Client: How does a binder grip a surface crowded with lysines and arginines, with a few acidic and aromatic side chains among them? Charged groups give up water reluctantly, so covering them calls for suitable partners. My target is a siderophore-interacting protein from Clostridium.

Its sequence: MDKELFRKTEGALYNYKTLIAEVENLKIAIAEEKKEYKGCSAITYEEKTAPTNKFNSTVENEVMTKDKQLSRLNEELEIKQLSIQRIENALEPLVDREKEIVELKYFKKLKTWEMVGERVNLSGDYCRNLGKDIIERVSKILFIEKCI

My 94-residue starting minibinder: DWMDELDDFDKLAGRENDKPGEYEIRGRKVIAYSKELFEKSPEFKELYKKIADIAFDIDDNMVFLSDEEIEEKLKEARPLLDEYVELYEKLRNQ

Co-folded model of the target and the binder:
């Protein structure tokens, strides 16, 4: 097992719940940005009484800045959604006992393998060794492009 | 490679190795667990415990530790293994 691949796999599983939360907040940020974008258009109507091009040029720059921000937010959302899907795909082949061990150690973040063992009625040593095997198997799917 | 070294220490420290038996750790023969020797020598038991604590600390916290931090912890375990091997040699010859 490649040491770097092992560590990347552990990190991805450990960060899974954070990725889900980030995706949900990105969706909210995108929705709020779209609402401000429409509000910016309403401001443009209110300022039609201004006699100078200076004010219109400022509004146009703000709209272009908002478009770039929305594009960045959507691009980030897509990247994180794909990362979540890759993790979920890699976990699919695990049996229920193994999915539970991943949940306890990496998603619920129990501090020790002994605590994981207590929850599933297995020794901490058994869970520790099974955890290494799980990470190796998950890594081969999660990072399939590095394994073929 | 620290991963191979950690695996060797985990074999020594694993509670699932309740049966007496010799292991080769970094080119040295040791015993992973012996109730008889632990009762005979509290010092031998304490060395086992110290080594196990280091290995398990790494395993429990691996996602938070850099490669350098793991290597530093394993560096601390090596002299304990030296003492453990030396004491094992004394005890098995008696």
């Amino acid at each position: 097992m490649d040491k770097e691949l092992f560590r990347k796999t552990e990190g991805a599983l450990y960060n899974y719940k954070t990725l889900i939360a980030e995706v949900e907040n990105l969706k909210i940020a995108i929705a709020e940005e779209k609402k401000e974008y429409k509000g910016c258009s309403a401001i443009t109507y209110e300022e039609k009484t201004a006699p100078t091009n200076k004010f219109n040029s400022t509004v146009e720059n703000e709209v272009m800045t908002k478009d770039k921000q929305l594009s960045r937010l959507n691009e980030e959302l897509e990247i994180k959604q794909l990362s979540i899907q890759r993790i979920e795909n890699a976990l699919e082949p695990l049996v229920d006992r193994e999915k539970e061990i991943v949940e306890l150690k990496y998603f619920k973040k129990l501090k020790t393998w002994e605590m994981v063992g207590e929850r599933v009625n297995l020794s901490g040593d058994y869970c520790r060794n099974l955890g290494k095997d799980i990470i190796e198997r998950v890594s081969k799917i999660l990072f399939i492009e590095k394994c073929i | 490679d620290w991963m191979d070294e950690l695996d060797d220490f985990d074999k020594l420290a694993g509670r699932e190795n309740d049966k007496p038996g010799e292991y080769e750790i970094r080119g040295r023969k040791v015993i992973a667990y012996s109730k008889e020797l632990f009762e005979k020598s509290p010092e031998f038991k304490e060395l086992y415990k110290k080594i196990a604590d280091i290995a398990f600390d790494i395993d429990d916290n691996m996602v938070f530790l850099s490669d350098e931090e793991i290597e530093e912890k394993l560096k601390e375990a090596r002299p304990l293994l030296d003492e453990y091997v030396e004491l094992y040699e004394k005890l098995r010859n008696q």

Consultant: All structures and binding changes here are computed, not measured. Each mutant is compared with the parent, meaning the best design so far, and substitutions are always in the binder.

Client: In helix 3, Asp59 forms salt bridges with target Arg128 and Lys132 and a backbone hydrogen bond to Trp113, while Met62 rests against target Phe6 and Glu10. What's the likely effect of D59Y/M62I?

Consultant: Likely a large loss in binding, with no reliable bound structure. Losing the negative charge and adding a branched side chain could each hurt, but this pair cannot separate them.

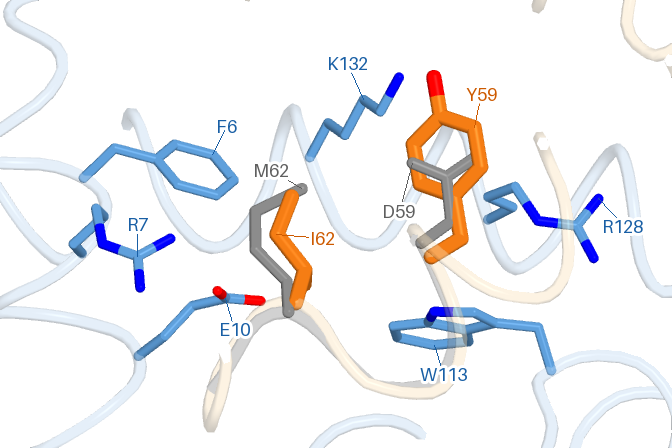
D59Y/M62I overlaid on the parent's pose, with old side chains gray, new ones orange, and target residues including Phe6, Arg128 and Lys132 blue. Throughout, dashed lines are the polar contacts of just the one model drawn; the text follows the consensus of the predictions, so the two can differ.

Client: Phe64, ending helix 3, leans on target Tyr14. Is F64W something I'd regret ordering?

Consultant: Not really; predicted binding is about the same. Tryptophan also meets Tyr14, and its larger ring apparently adds little. The parent stays.

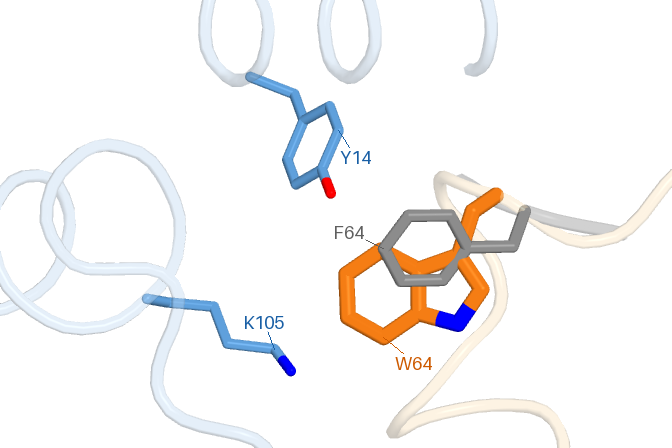
F64W beside target Tyr14 and Lys105.

Client: Asp67 in helix 4 pairs with target Lys3 and Arg7. By your best estimate, does D67Y strengthen, weaken or preserve binding?

Consultant: Weakens it greatly, by this estimate, and no convincing complex emerges. Neutral tyrosine probably cannot replace a carboxylate between positive charges.

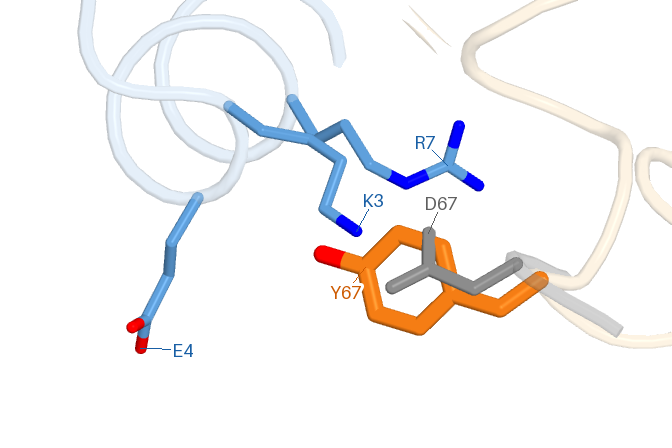
D67Y overlaid on the parent's pose, near target Lys3, Glu4 and Arg7.

Client: What should I expect from E16Y/D67A? It changes that same aspartate, plus loop residue Glu16, which grazes target Asp125 and Tyr126.

Consultant: Likely a large loss, with the binder's placement uncertain. Small alanine fares poorly here as bulky tyrosine does, suggesting the missing charge matters, though E16Y may contribute.

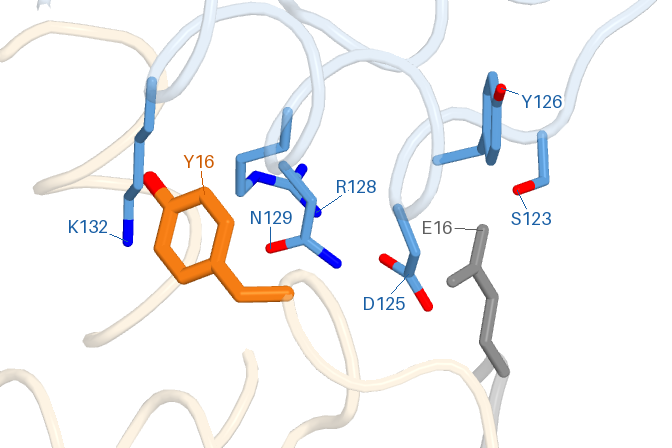
E16Y overlaid on the parent's pose, near target Ser123, Asp125 and Tyr126.

Client: Met3 in helix 1 lies against target Lys3 and Phe6. Would I regret M3E?

Consultant: Probably; modelled binding gets much worse, without a dependable pose. Despite the nearby lysine, a carboxylate presumably makes a poor cover for the phenylalanine ring.

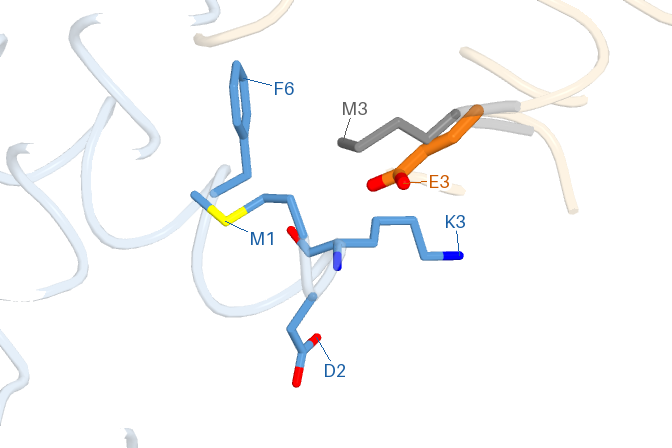
M3E overlaid on the parent's pose, near target Lys3 and Phe6.

Client: Back to Met62, against target Phe6 and Glu10. Does M62I alone strengthen, weaken or preserve binding?

Consultant: Weakens it sharply, by this estimate, leaving no credible complex. So M62I is damaging even without D59Y. Isoleucine is hydrophobic too, but it branches near the backbone and may lack methionine's flexible reach.

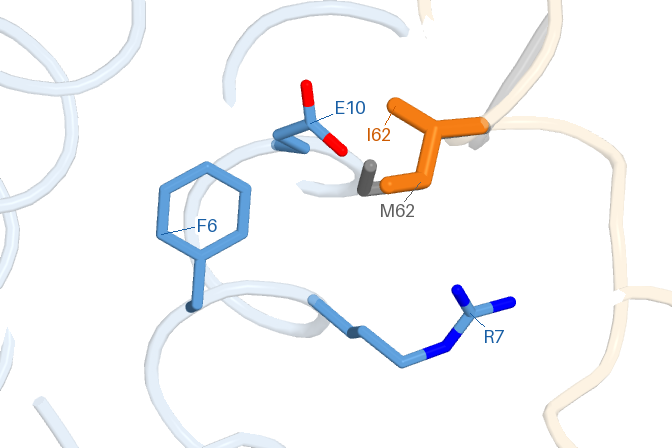
M62I overlaid on the parent's pose, near target Phe6, Arg7 and Glu10.

Client: Val63 in helix 3 contacts target Glu10 and Tyr14, and loop residue Ser66 skims target Arg7. What's the likely effect of V63G/S66D?

Consultant: Likely a large loss, with no settled binding mode. Glycine removes the side chain and may loosen the helix, although the new aspartate could share the blame.

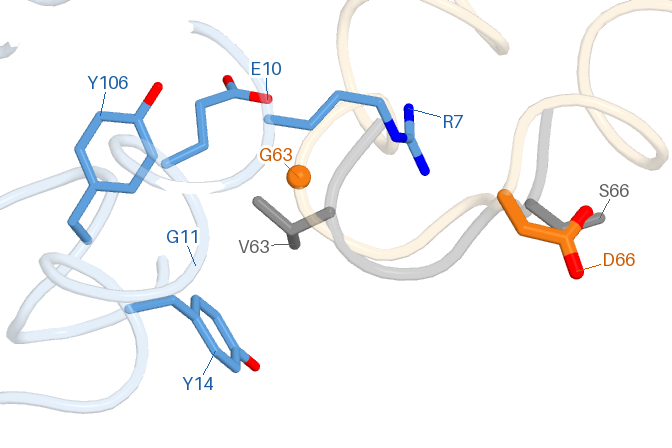
V63G/S66D overlaid on the parent's pose, near target Arg7, Glu10 and Tyr14.

Client: Phe56 in helix 3 lies along target Arg128. Is F56Y an order I'd regret?

Consultant: No, it improves predicted binding and becomes the parent. The ring stays against Arg128, while the added hydroxyl hydrogen-bonds to target Asp125. Gaining a polar contact without sacrificing the packing probably explains it.

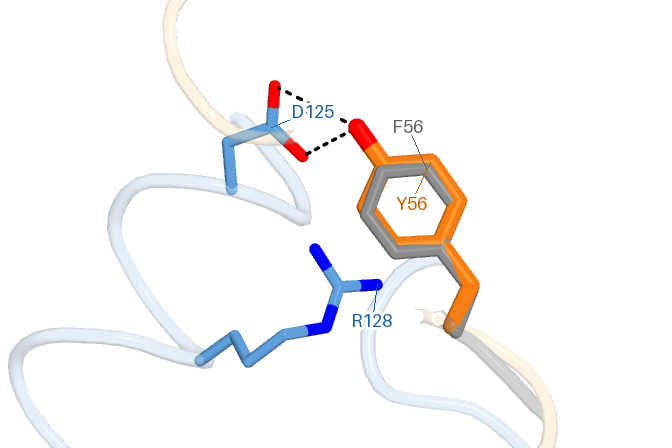
F56Y with target Asp125 and Arg128.

Client: Loop residue Gly14 only brushes target Asp125. What's your best estimate for G14S: stronger, weaker or unchanged?

Consultant: Stronger, by this estimate, so it is carried forward. Serine itself still hardly reaches Asp125, but the backbone of binder Arg15 now hydrogen-bonds to it. Replacing flexible glycine may steady the loop in a useful shape.

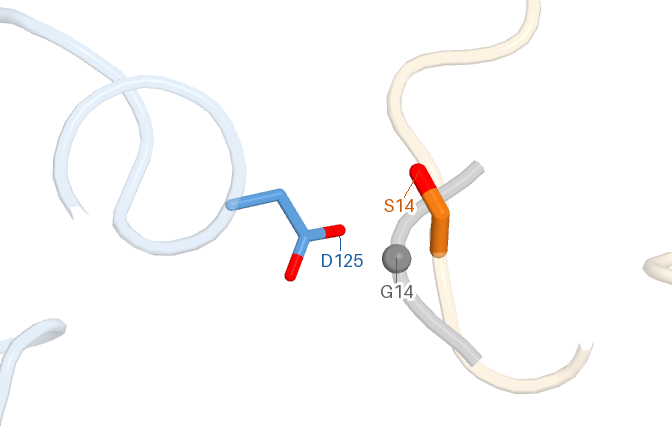
G14S beside target Asp125.

Client: What's the likely effect of V63S/I70W? Val63 sits against target Glu10 and Tyr14, and Ile70 in helix 4 just reaches target Arg7.

Consultant: Likely a large loss, and no trustworthy pose remains. Serine gives up valine's nonpolar surface and tryptophan adds bulk, but the cause could be either or their combination.

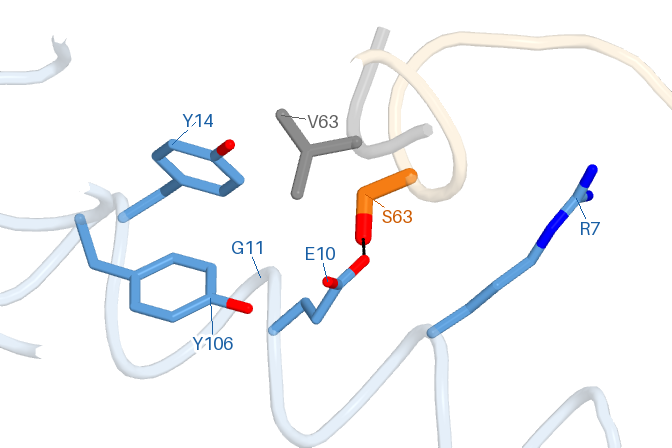
V63S among target Arg7, Glu10 and Tyr14.

Client: Trp2, in the opening loop, rests on target Lys3 and Arg7, the salt-bridge partners of binder Asp67. Would I regret W2E/D67N?

Consultant: Probably; computed binding is far worse, with no clear docking position. Asparagine keeps aspartate's size without its charge, which again points to the salt bridges, but losing the tryptophan ring may matter as well.

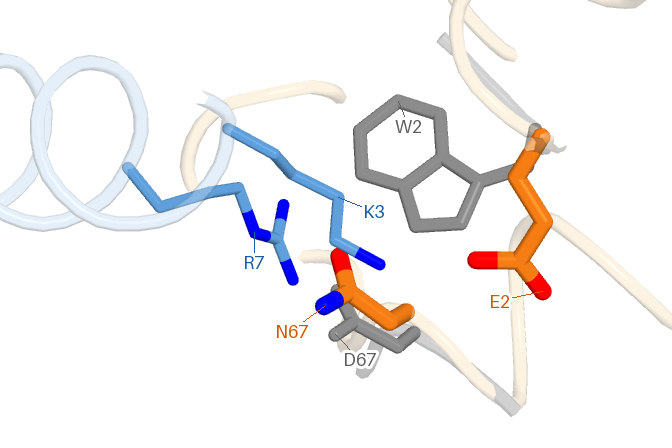
W2E/D67N overlaid on the parent's pose, near target Lys3 and Arg7.

Client: In helix 4, Ile70 grazes target Arg7, and Leu81 has no lasting target contact. Does I70W/L81F strengthen, weaken or preserve binding?

Consultant: Strengthens, by this estimate, and both join the parent. Trp70 still only grazes Arg7, and Phe81 gains no steady contact. Elsewhere, binder Trp2 gains target Phe6 and a hydrogen bond to the target's Met1 backbone, and binder Ser14 hydrogen-bonds to target Asp125. In exchange, Trp2 leaves Arg7, and binder Asp1 and Met3 lose their contacts with target Lys3. The binder may settle differently, but the contacts don't show which substitution is responsible.

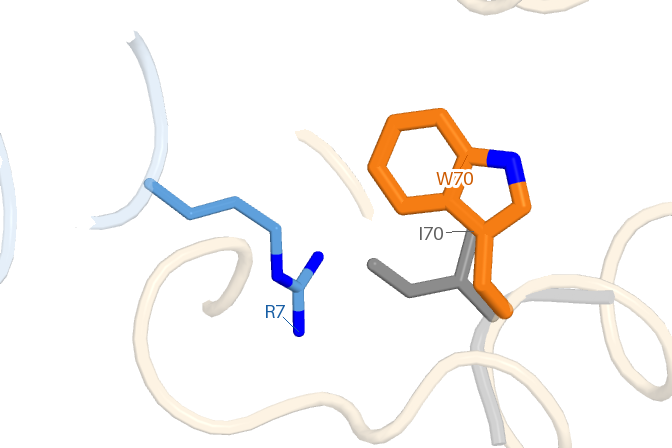
I70W beside target Arg7.

Client: Glu16 now hydrogen-bonds to target Ser123, and Met62 still meets target Phe6 and Glu10. What's the likely effect of E16V/M62Q?

Consultant: Likely a large loss, with the complex poorly defined. Valine's side chain cannot make that hydrogen bond, and glutamine brings a polar amide toward Phe6. Either could be costly.

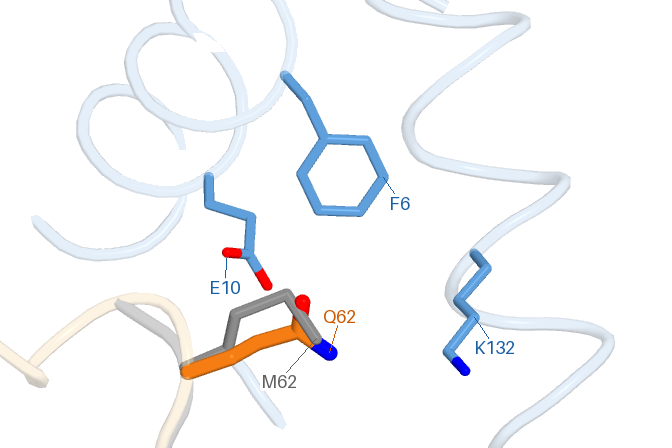
M62Q overlaid on the parent's pose, near target Phe6, Glu10 and Lys132.

Client: Would I regret E16Q/Y56S? It alters the same partner of target Ser123, along with Tyr56, which engages target Asp125 and Arg128.

Consultant: Probably; predicted binding falls steeply, and no pose is reliable. Serine keeps a hydroxyl, but seems too short to reach Asp125 or cover Arg128. The share owed to E16Q is unknown.

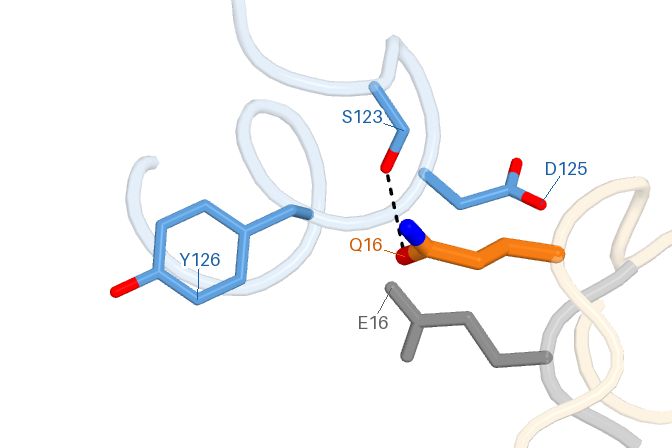
E16Q with target Ser123, Asp125 and Tyr126.

Client: Trp2 now lies against target Lys3 and Phe6 and hydrogen-bonds to the target's Met1 backbone. Does W2N strengthen, weaken or preserve binding?

Consultant: Weakens it greatly, by this estimate. Asn2 merely skims Lys3. Binder Trp70 picks up Lys3, but binder Ser14 loses its bond to target Asp125 and binder Met62 leaves target Glu10. The large ring probably helps seat the wider interface.

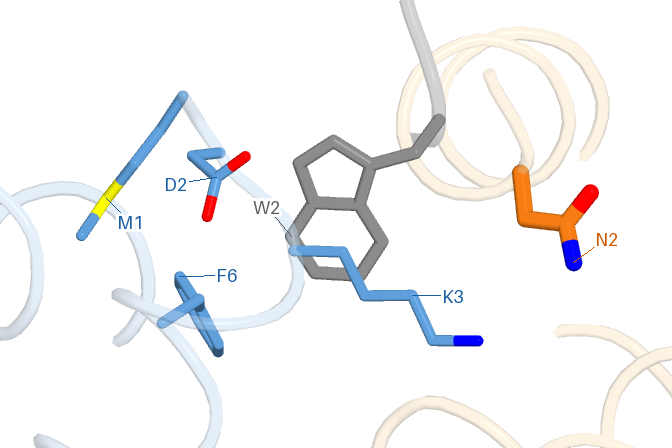
W2N near target Met1, Lys3 and Phe6.

Client: Asp1, at the binder's tip, lightly touches target Met1, and Val63 still meets target Glu10 and Tyr14. What's the likely effect of D1G/V63F?

Consultant: Likely a large loss, without a convincing bound arrangement. Phenylalanine may crowd the target helix, although an effect of D1G cannot be excluded.

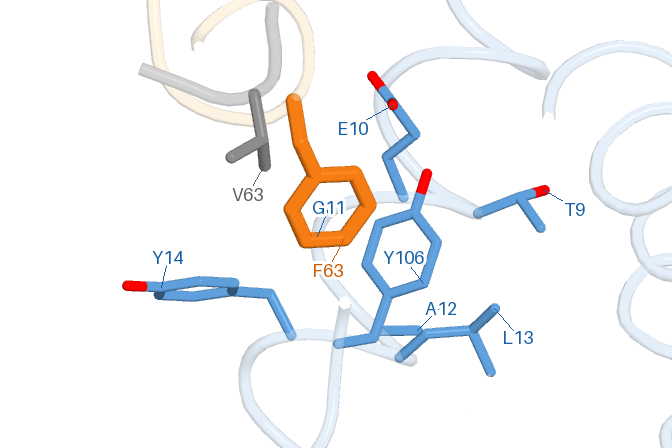
V63F overlaid on the parent's pose, near target Glu10, Gly11 and Tyr14.

Client: Val63 contacts target Glu10 and shares target Tyr14 with its neighbor Phe64. Is V63S/F64L something I'd regret ordering?

Consultant: No, it improves predicted binding and becomes the parent. Ser63 nestles against target Arg7 and Glu10, hydrogen-bonding to Glu10 through both side chain and backbone. Leu64 keeps the Tyr14 contact, and binder Met62 trades target Glu10 for Lys132.

The new hydrogen bonds plausibly help, yet serine is no automatic gain. The poorly scoring V63S/I70W mutant also has Ser63 and Trp70, and differs from this one only in lacking F64L and L81F. One or both may let serine settle into place.

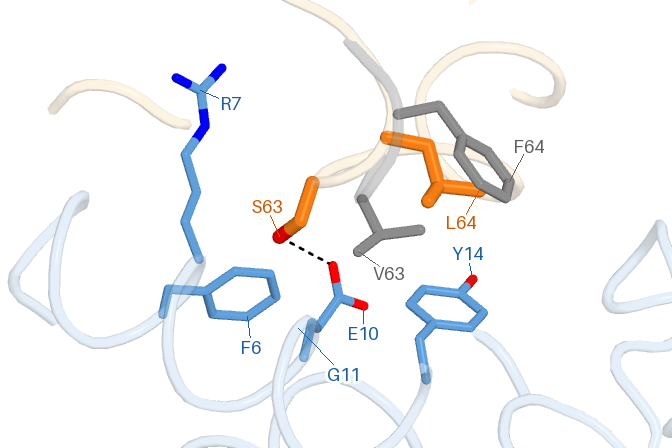
V63S/F64L with target Arg7, Glu10 and Tyr14.

Client: Which design comes out best overall?

Consultant: This one, carrying G14S/F56Y/V63S/F64L/I70W/L81F. It is predicted to bind far better than the start, with a confidently modelled interface.

Its sequence: DWMDELDDFDKLASRENDKPGEYEIRGRKVIAYSKELFEKSPEFKELYKKIADIAYDIDDNMSLLSDEEWEEKLKEARPLFDEYVELYEKLRNQ

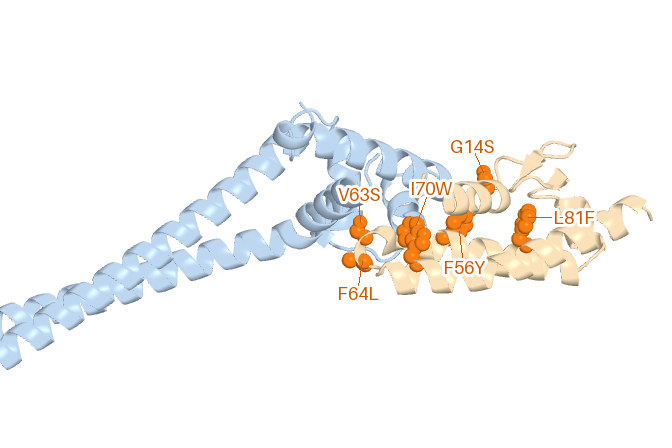
The final complex, with the target pale blue, the binder pale orange, and side chains that differ from the start as orange spheres.

Client: So what does this target want from a binder?

Consultant: The predictions favor carboxylates facing its positive charges. Binder Asp67 pairs with target Lys3 and Arg7, and every mutant replacing it fares far worse. Binder Asp7, Asp10 and Asp59 surround target Lys132, and binder Asp60 hydrogen-bonds to target Lys105 and Trp113, though none of those aspartates is tested alone.

Around target Phe6, they favor large or flexible nonpolar side chains: the binder's Trp2, Met3 and Met62. Target Tyr14 seems less selective, accepting phenylalanine, tryptophan or, alongside Ser63, leucine at binder position 64.

The target's acidic residues suit hydrogen-bond donors: binder Tyr56 and the loop backbone beside Ser14 for target Asp125, and binder Ser63 for target Glu10, provided its surroundings suit it. Binder Trp70 and Phe81 are supported only as a pair.

The predictions argue against neutralizing binder position 67, putting a small polar residue at 2, placing an acid at 3, or branching the side chain at 62. Glycine or a bulky ring at 63 also looks unfavorable, though that evidence comes from paired substitutions.